Nanobody substitutions against a bacterial YCII-related domain

The binder, a 113-residue nanobody, covers a mostly helical surface of a bacterial YCII-related domain-containing protein, reaching onto a neighbouring strand and loop. Every complex here is a computer model, and every binding outcome is a prediction drawn from those models.

Target sequence: MYIVSLNYTAPLEKIDNLLEEHVQFLHAKYEAGIFIASGRKVPRTGGVIMARGCDLETLRAHLAEDPFHREQAATYEITEFSPTMTAAGFEALKD

Starting binder: DVQLQASGGGSVQAGGSLRLSCVASQNNIEGTLMGWYRQVPGSQRERVALILGDLTVYAGSVEGRFTISRDNAKNSIYLQMNNLKPEDSAVYYCRAFVKRFYWGQGTQVTVSS

Co-folded model of the target and the binder:
């Protein structure tokens, strides 16, 4: 499983102008089964994406389709981990 | 499919106020990207305001005058338009993203000088 940490590198006005396209990108990857969840960082400095079902090279290719990536509006840090432990009711996250 | 019902348009003098409403047929709109757009004849629709969770975004031309809000219990978003100007005259559309984008029918706003 991957945790993708996005950090904005552009003014929020540029981020806001890309927001609709970014949401459309996220939903395409949810429907493809690649993304599990996402949200904004608090405070609003970027976002986080949870992803699985592909290798790192394939994940980088998916992330390159993000309008934030295309417009050089964010940087992406990727952490891979194996979810071996979960709370009750979250067993679908396990390897 | 999602249906969006926009209402609250009308005619008003410059400096006046109107409140637009958009009711969505889908429940649980809190996590849904929704917004208001406007169009004058011969132009493309322009973004006026967006709401996603607690995030609100405004076009520069309306910031400080317009307020977007959401009522999850009524599956509705609103646009409070204060200090209206003749250049705000347009057909206003609501839009929602639920797996794809949906548009409501427009509501006419006419601001007289």
């Amino acid at each position: 499983m991957y945790i993708v940490s996005l950090n904005y590198t552009a003014p929020l006005e540029k981020i806001d102008n890309l927001l609709e396209e970014h949401v459309q990108f996220l939903h395409a990857k949810y429907e493809a089964g690649i993304f599990i969840a996402s949200g904004r960082k608090v405070p609003r400095t970027g976002g986080v994406i949870m992803a699985r079902g592909c290798d790192l090279e394939t994940l980088r290719a998916h992330l390159a389709e993000d309008p934030f990536h295309r417009e050089q509006a964010a940087t992406y840090e990727i952490t891979e981990f194996s979810p071996t432990m979960t709370a009750a009711g979250f067993e679908a996250l396990k390897d | 499919d999602v249906q969006l019902q926009a209402s609250g348009g009308g005619s008003v003098q410059a400096g006046g106020s109107l409140r637009l409403s958009c009711v969505a047929s889908q429940n649980n709109i809190e996590g849904t990207l929704m917004g208001w757009y406007r169009q004058v004849p011969g132009s493309q629709r322009e973004r006026v305001a967006l709401i996603l969770g607690d995030l609100t975004v405004y076009a520069g031309s309306v910031e400080g005058r317009f307020t977007i809000s959401r009522d999850n219990a009524k599956n509705s978003i609103y646009l409070q338009m204060n200090n209206l100007k003749p250049e705000d005259s347009a057909v206003y559309y609501c839009r929602a993203f639920v797996k794809r984008f949906y548009w409501g029918q427009g509501t006419q706003v006419t601001v007289s000088s």

Numbering is sequential along each chain, not by an antibody scheme. At the start, binder Y37 and R95 make a hydrogen bond and a salt bridge, respectively, with target E20, while binder D54 pairs with target R40. This design is the current lead until a candidate beats it.

1. Are L52T in CDR2 and F97I in CDR3 favourable or unfavourable for binding? Prediction: Strongly unfavourable. Binder L52 makes a backbone hydrogen bond to target R40, and F97 rests on target V23, Q24 and H27. With smaller, β-branched residues at both positions, the binder has no reliable placement. Neither substitution can be blamed separately.

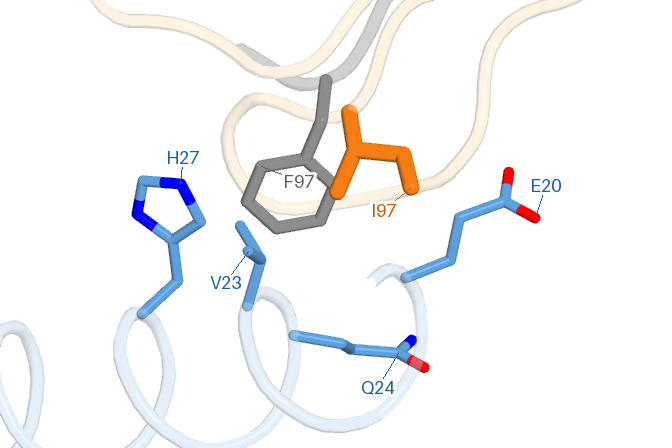
F97I beside target E20, V23, Q24 and H27, with the old side chain gray, the new one orange and target residues blue. Only one of the repeated predictions is pictured each time, with dashes for its possible hydrogen bonds; the text follows the consensus of the predictions, so the two can differ.

2. How would you rate G31N in CDR1 with V57I in CDR2: helps, hurts or neutral? Prediction: Neutral. Binder position 31 has no lasting target contact either way, and I57 lies against target D16 just as valine does. The starting design remains the lead.

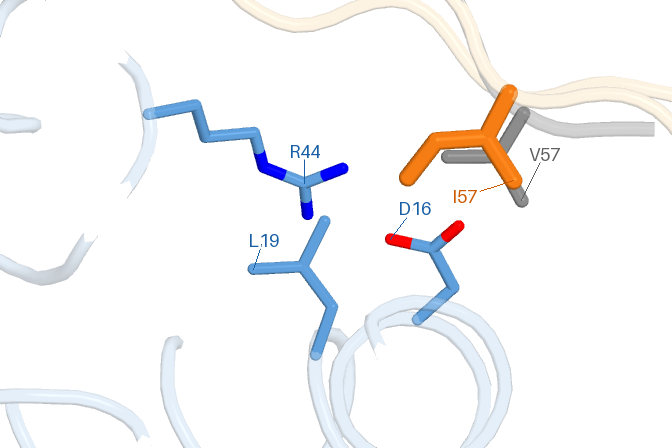
V57I with target D16, L19 and R44.

3. Which direction does binding move with V57H in CDR2 and F97H in CDR3? Prediction: Sharply downward. Polar imidazoles replace hydrophobic side chains that touch target D16 and the V23, Q24, H27 patch, respectively, and no convincing complex emerges. Lost greasy surface is a plausible cause.

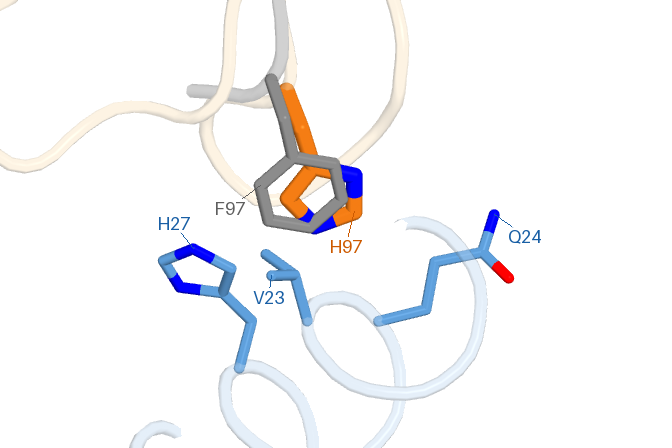
F97H with target V23, Q24 and H27.

4. Are G31N in CDR1 and V98F in CDR3 favourable or unfavourable? Prediction: Favourable. Neither binder position touches the target consistently, before or after, so contacts do not explain the gain. Both substitutions pass into the current lead.

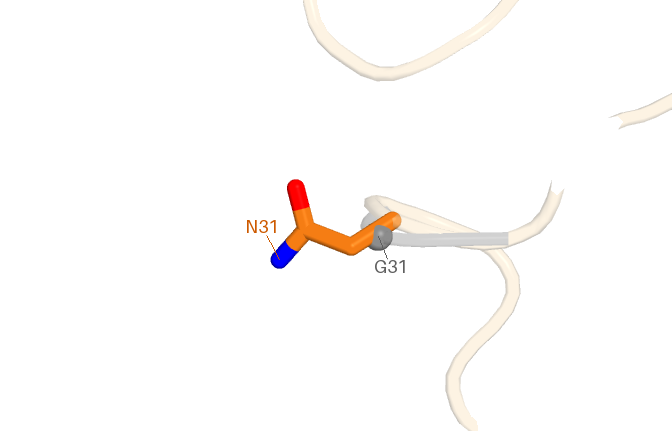
G31N, with no target residue near enough to draw.

5. Does L52Y in CDR2 help, hurt or make no difference? Prediction: Little difference. Tyrosine keeps the backbone hydrogen bond to target R40 and extends its ring to target L19 and V23. The extra hydrophobic contact brings no clear benefit here, and L52 stays.

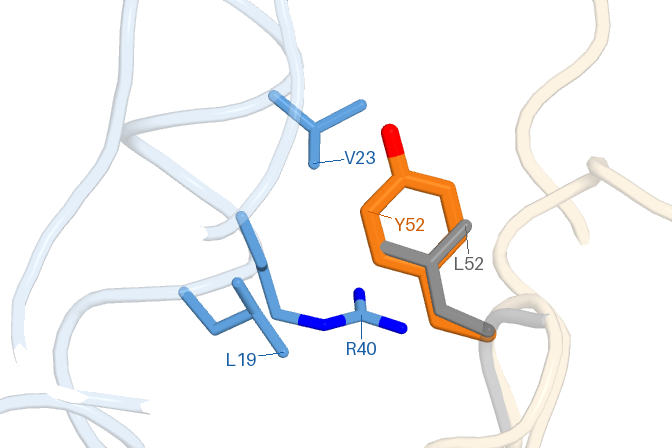
L52Y with target L19, V23 and R40.

6. Which way does binding go with F97V in CDR3? Prediction: Upward, making this the current lead. Valine still touches target V23 and Q24, adds E20, and swaps packing against H27 for a backbone hydrogen bond to it. Binder T32 and F98 now also engage target H27, and binder L33 reaches target L19. The smaller side chain may let the loops settle closer.

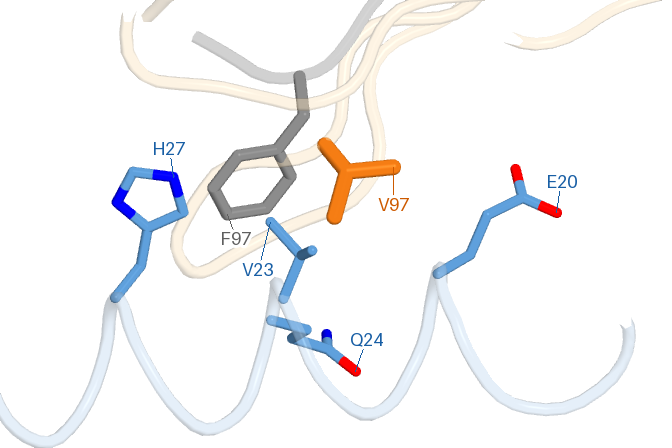
F97V with target E20, V23, Q24 and H27.

7. Are T32Y and L33I, both in CDR1, favourable or unfavourable? Prediction: Unfavourable. Binder I33 keeps leucine's contacts with target L19, E20 and V23, but Y32 loses threonine's hydrogen bond to target H27. Binder V97 loses its bond to H27 and its contact with target V23. Although the binder's N31 backbone picks up H27, the altered loop seems to fit less well.

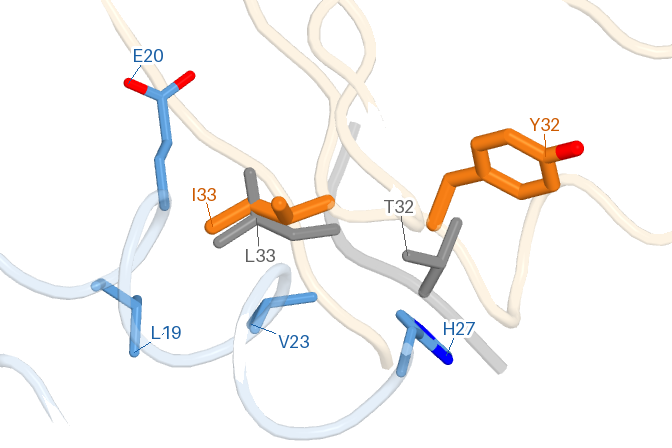
L33I and T32Y with target L19, E20, V23 and H27.

8. How would you rate L52E in CDR2? Prediction: Neutral, so the lead stands. Glutamate retains the backbone bond to target R40 and adds a salt bridge to it, while binder T32 loses its bond to target H27. The new ion pair may barely repay the cost of shedding water.

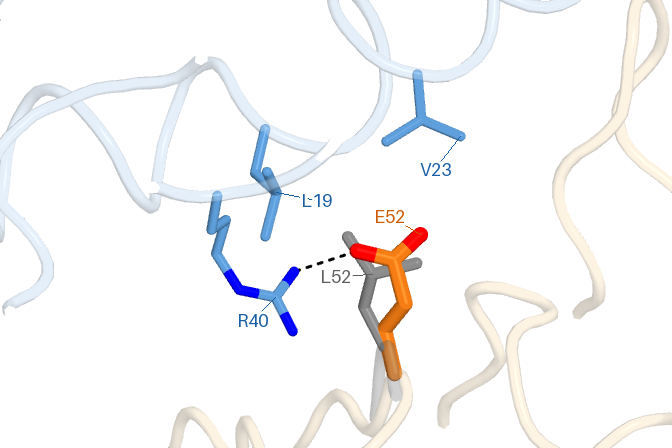
L52E with target L19, V23 and R40.

9. Which direction does binding move with N31S in CDR1 and L50E in CDR2? Prediction: Downward. The binder shifts to a different pose. Its N31 only grazes target H27, whereas S31 meets target E31 and A32. Binder L50 packs against target E20, whereas E50 hydrogen-bonds to target T58, uncomfortably near the like-charged target D55. Repulsion from E20 may drive the move, though the substitutions are not separated.

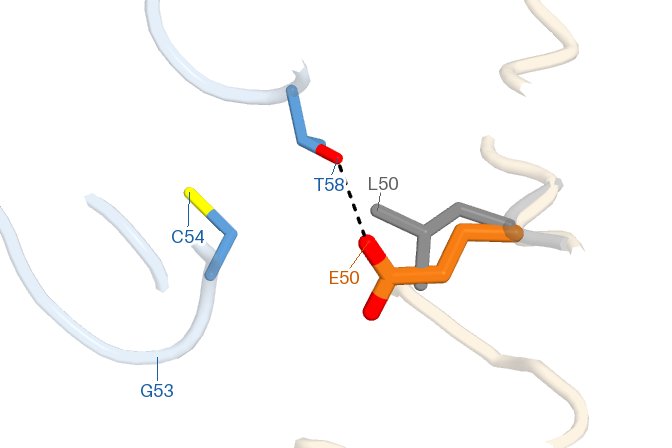
L50E with target G53, C54 and T58, the old binder overlaid on the new pose.

10. Is R100P in CDR3 favourable or unfavourable? Prediction: Strongly unfavourable. Either residue merely brushes target Q24, yet three hydrogen bonds involving backbone vanish elsewhere: binder V97 to target H27, binder K99 to target Q24, and framework R47 to target D16. Proline restricts the backbone and lacks an amide hydrogen, so it probably distorts the loop.

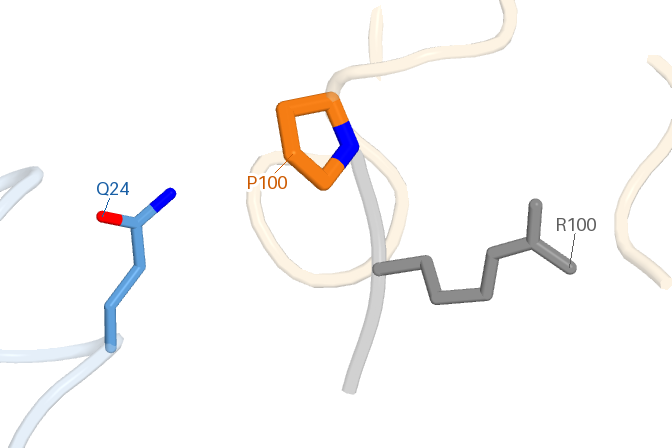
R100P with target Q24, the old binder overlaid on the new pose.

11. Does L33D in CDR1 with F101Y in CDR3 help, hurt or leave things level? Prediction: It hurts badly. Binder L33 covers target L19, E20 and V23, and F101 covers target E20, E21 and Q24; the candidate finds no dependable pose. A carboxylate amid hydrophobic residues and beside E20 is the likelier culprit, but the added hydroxyl is not tested alone.

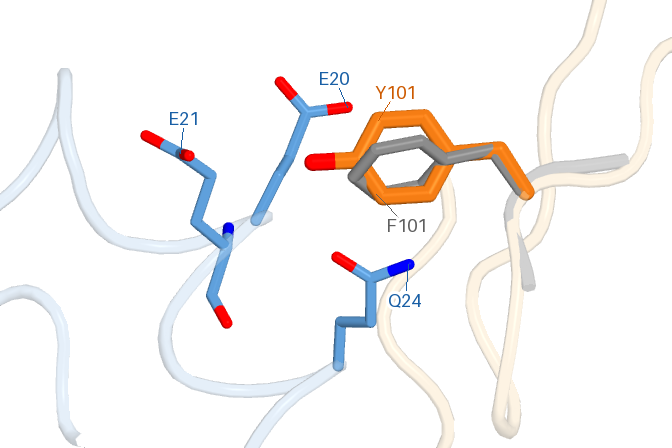
F101Y with target E20, E21 and Q24, the candidate overlaid on the earlier design's pose.

12. Where does binding go with L55Y and V57H in CDR2? Prediction: Downward. Both new side chains hydrogen-bond to target D16, while binder R47 loses its bond to that residue's backbone and pairs with target E20. Binder Y55 keeps leucine's contact with target R44 and adds L19, but leaves R40. The new polar bonds apparently do not make up for what they displace.

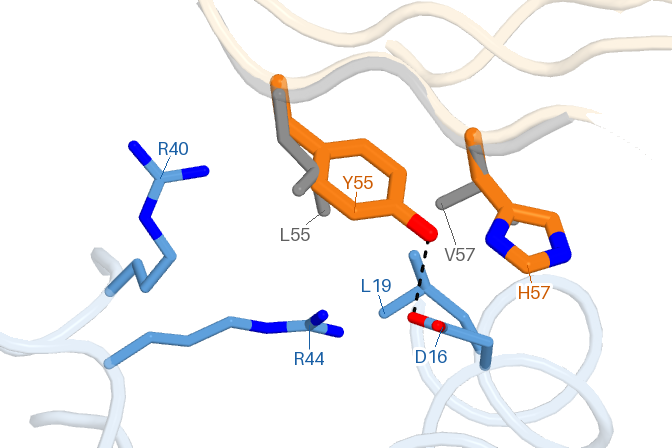
L55Y and V57H with target D16, L19, R40 and R44.

13. Are V97A and K99P in CDR3 favourable or unfavourable? Prediction: Very unfavourable. Alanine keeps the backbone bond to target H27 but gives up packing on target E20, V23 and Q24. Proline forfeits lysine's backbone bond to target Q24, contact with A28 and salt bridge to E31. Binder T32 and R47 each lose a bond too. Either substitution could account for the fall.

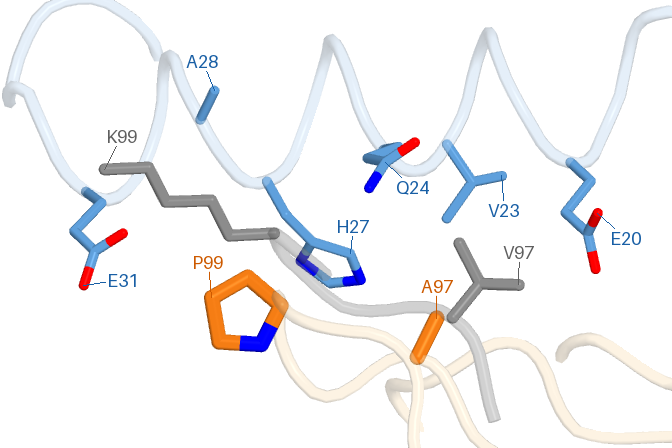
V97A and K99P with target E20, V23, Q24, H27, A28 and E31.

14. How would you rate F98M in CDR3? Prediction: Neutral, and F98 stays. Methionine lies against target H27 as phenylalanine does, suggesting that a ring is optional. Binder T32 and V97 both lose their hydrogen bonds to H27 at little cost, so those bonds alone are unlikely to explain earlier outcomes.

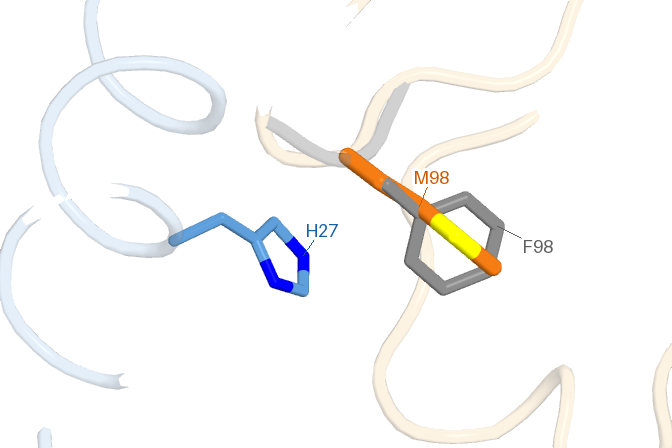
F98M with target H27.

15. Which direction does binding move with L33W in CDR1? Prediction: Steeply downward. Leucine fits against target L19, E20 and V23, but with tryptophan the model yields no trustworthy complex. The indole is probably too bulky for this central position.

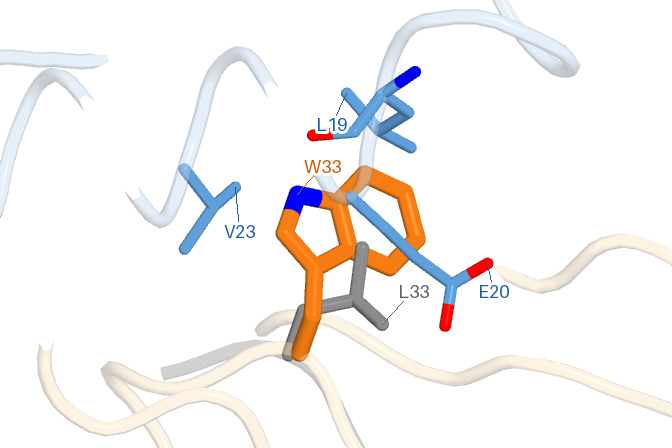
L33W with target L19, E20 and V23, the candidate overlaid on the earlier design's pose.

16. Are L52Y and V57I in CDR2 favourable or unfavourable? Prediction: Favourable, and both are kept. Binder Y52 adds packing on target L19 and V23 while holding its backbone bond to R40, and I57 still meets target D16. Each appeared in a neutral candidate on an earlier lead, so the gain may depend on their pairing or on the intervening substitutions.

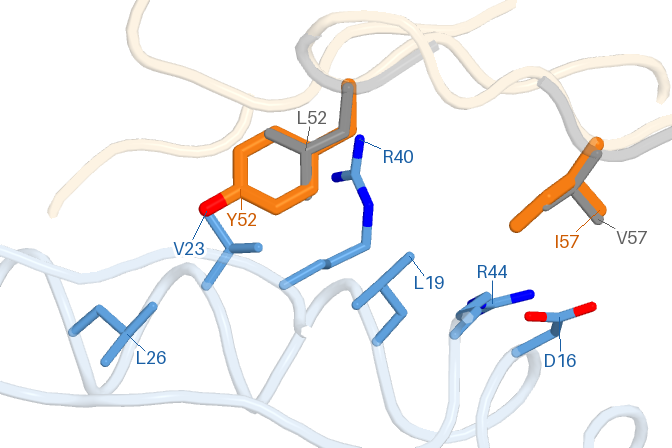
L52Y and V57I with target D16, L19, V23, L26, R40 and R44.

This last candidate is the best overall. It carries G31N, L52Y, V57I, F97V and V98F, has a confidently modelled interface, and is predicted to bind far better than the starting design.

Final binder: DVQLQASGGGSVQAGGSLRLSCVASQNNIENTLMGWYRQVPGSQRERVALIYGDLTIYAGSVEGRFTISRDNAKNSIYLQMNNLKPEDSAVYYCRAVFKRFYWGQGTQVTVSS

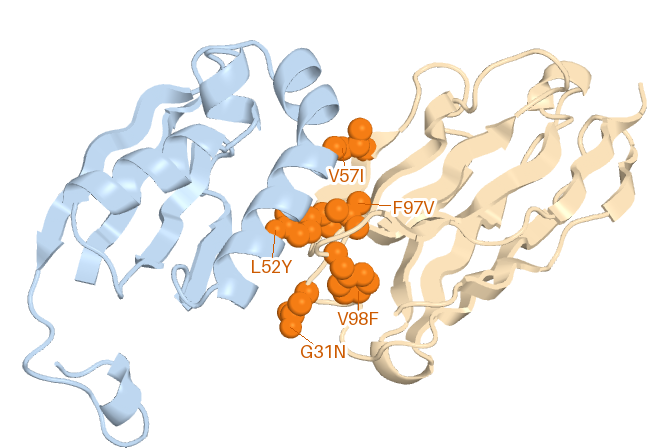
The final complex, with the target pale blue, the binder pale orange and side chains that differ from the start as orange spheres.

What does this target want from a binder? The predictions favour surrounding target E20 with the polar partners Y37 and R95 and the hydrophobic L33, L50, V97 and F101. They favour leucine at binder position 33, valine over phenylalanine at 97, and phenylalanine or methionine at 98 against target H27. In CDR2, Y52 paired with I57 does best, covering target L19, V23 and D16, with L55 against target R40 and R44. The best model also keeps salt bridges from binder D54 to target R40 and binder K99 to target E31, and hydrogen bonds from binder R47 to target D16 and N17.

The predictions argue against tryptophan at binder position 33 and proline at 100. Less certainly, since these come only in pairs, they discourage acids at 33 or 50 near target E20, histidine at 57 or 97, and proline at 99. Extra polar contacts alone are no reason to expect tighter binding.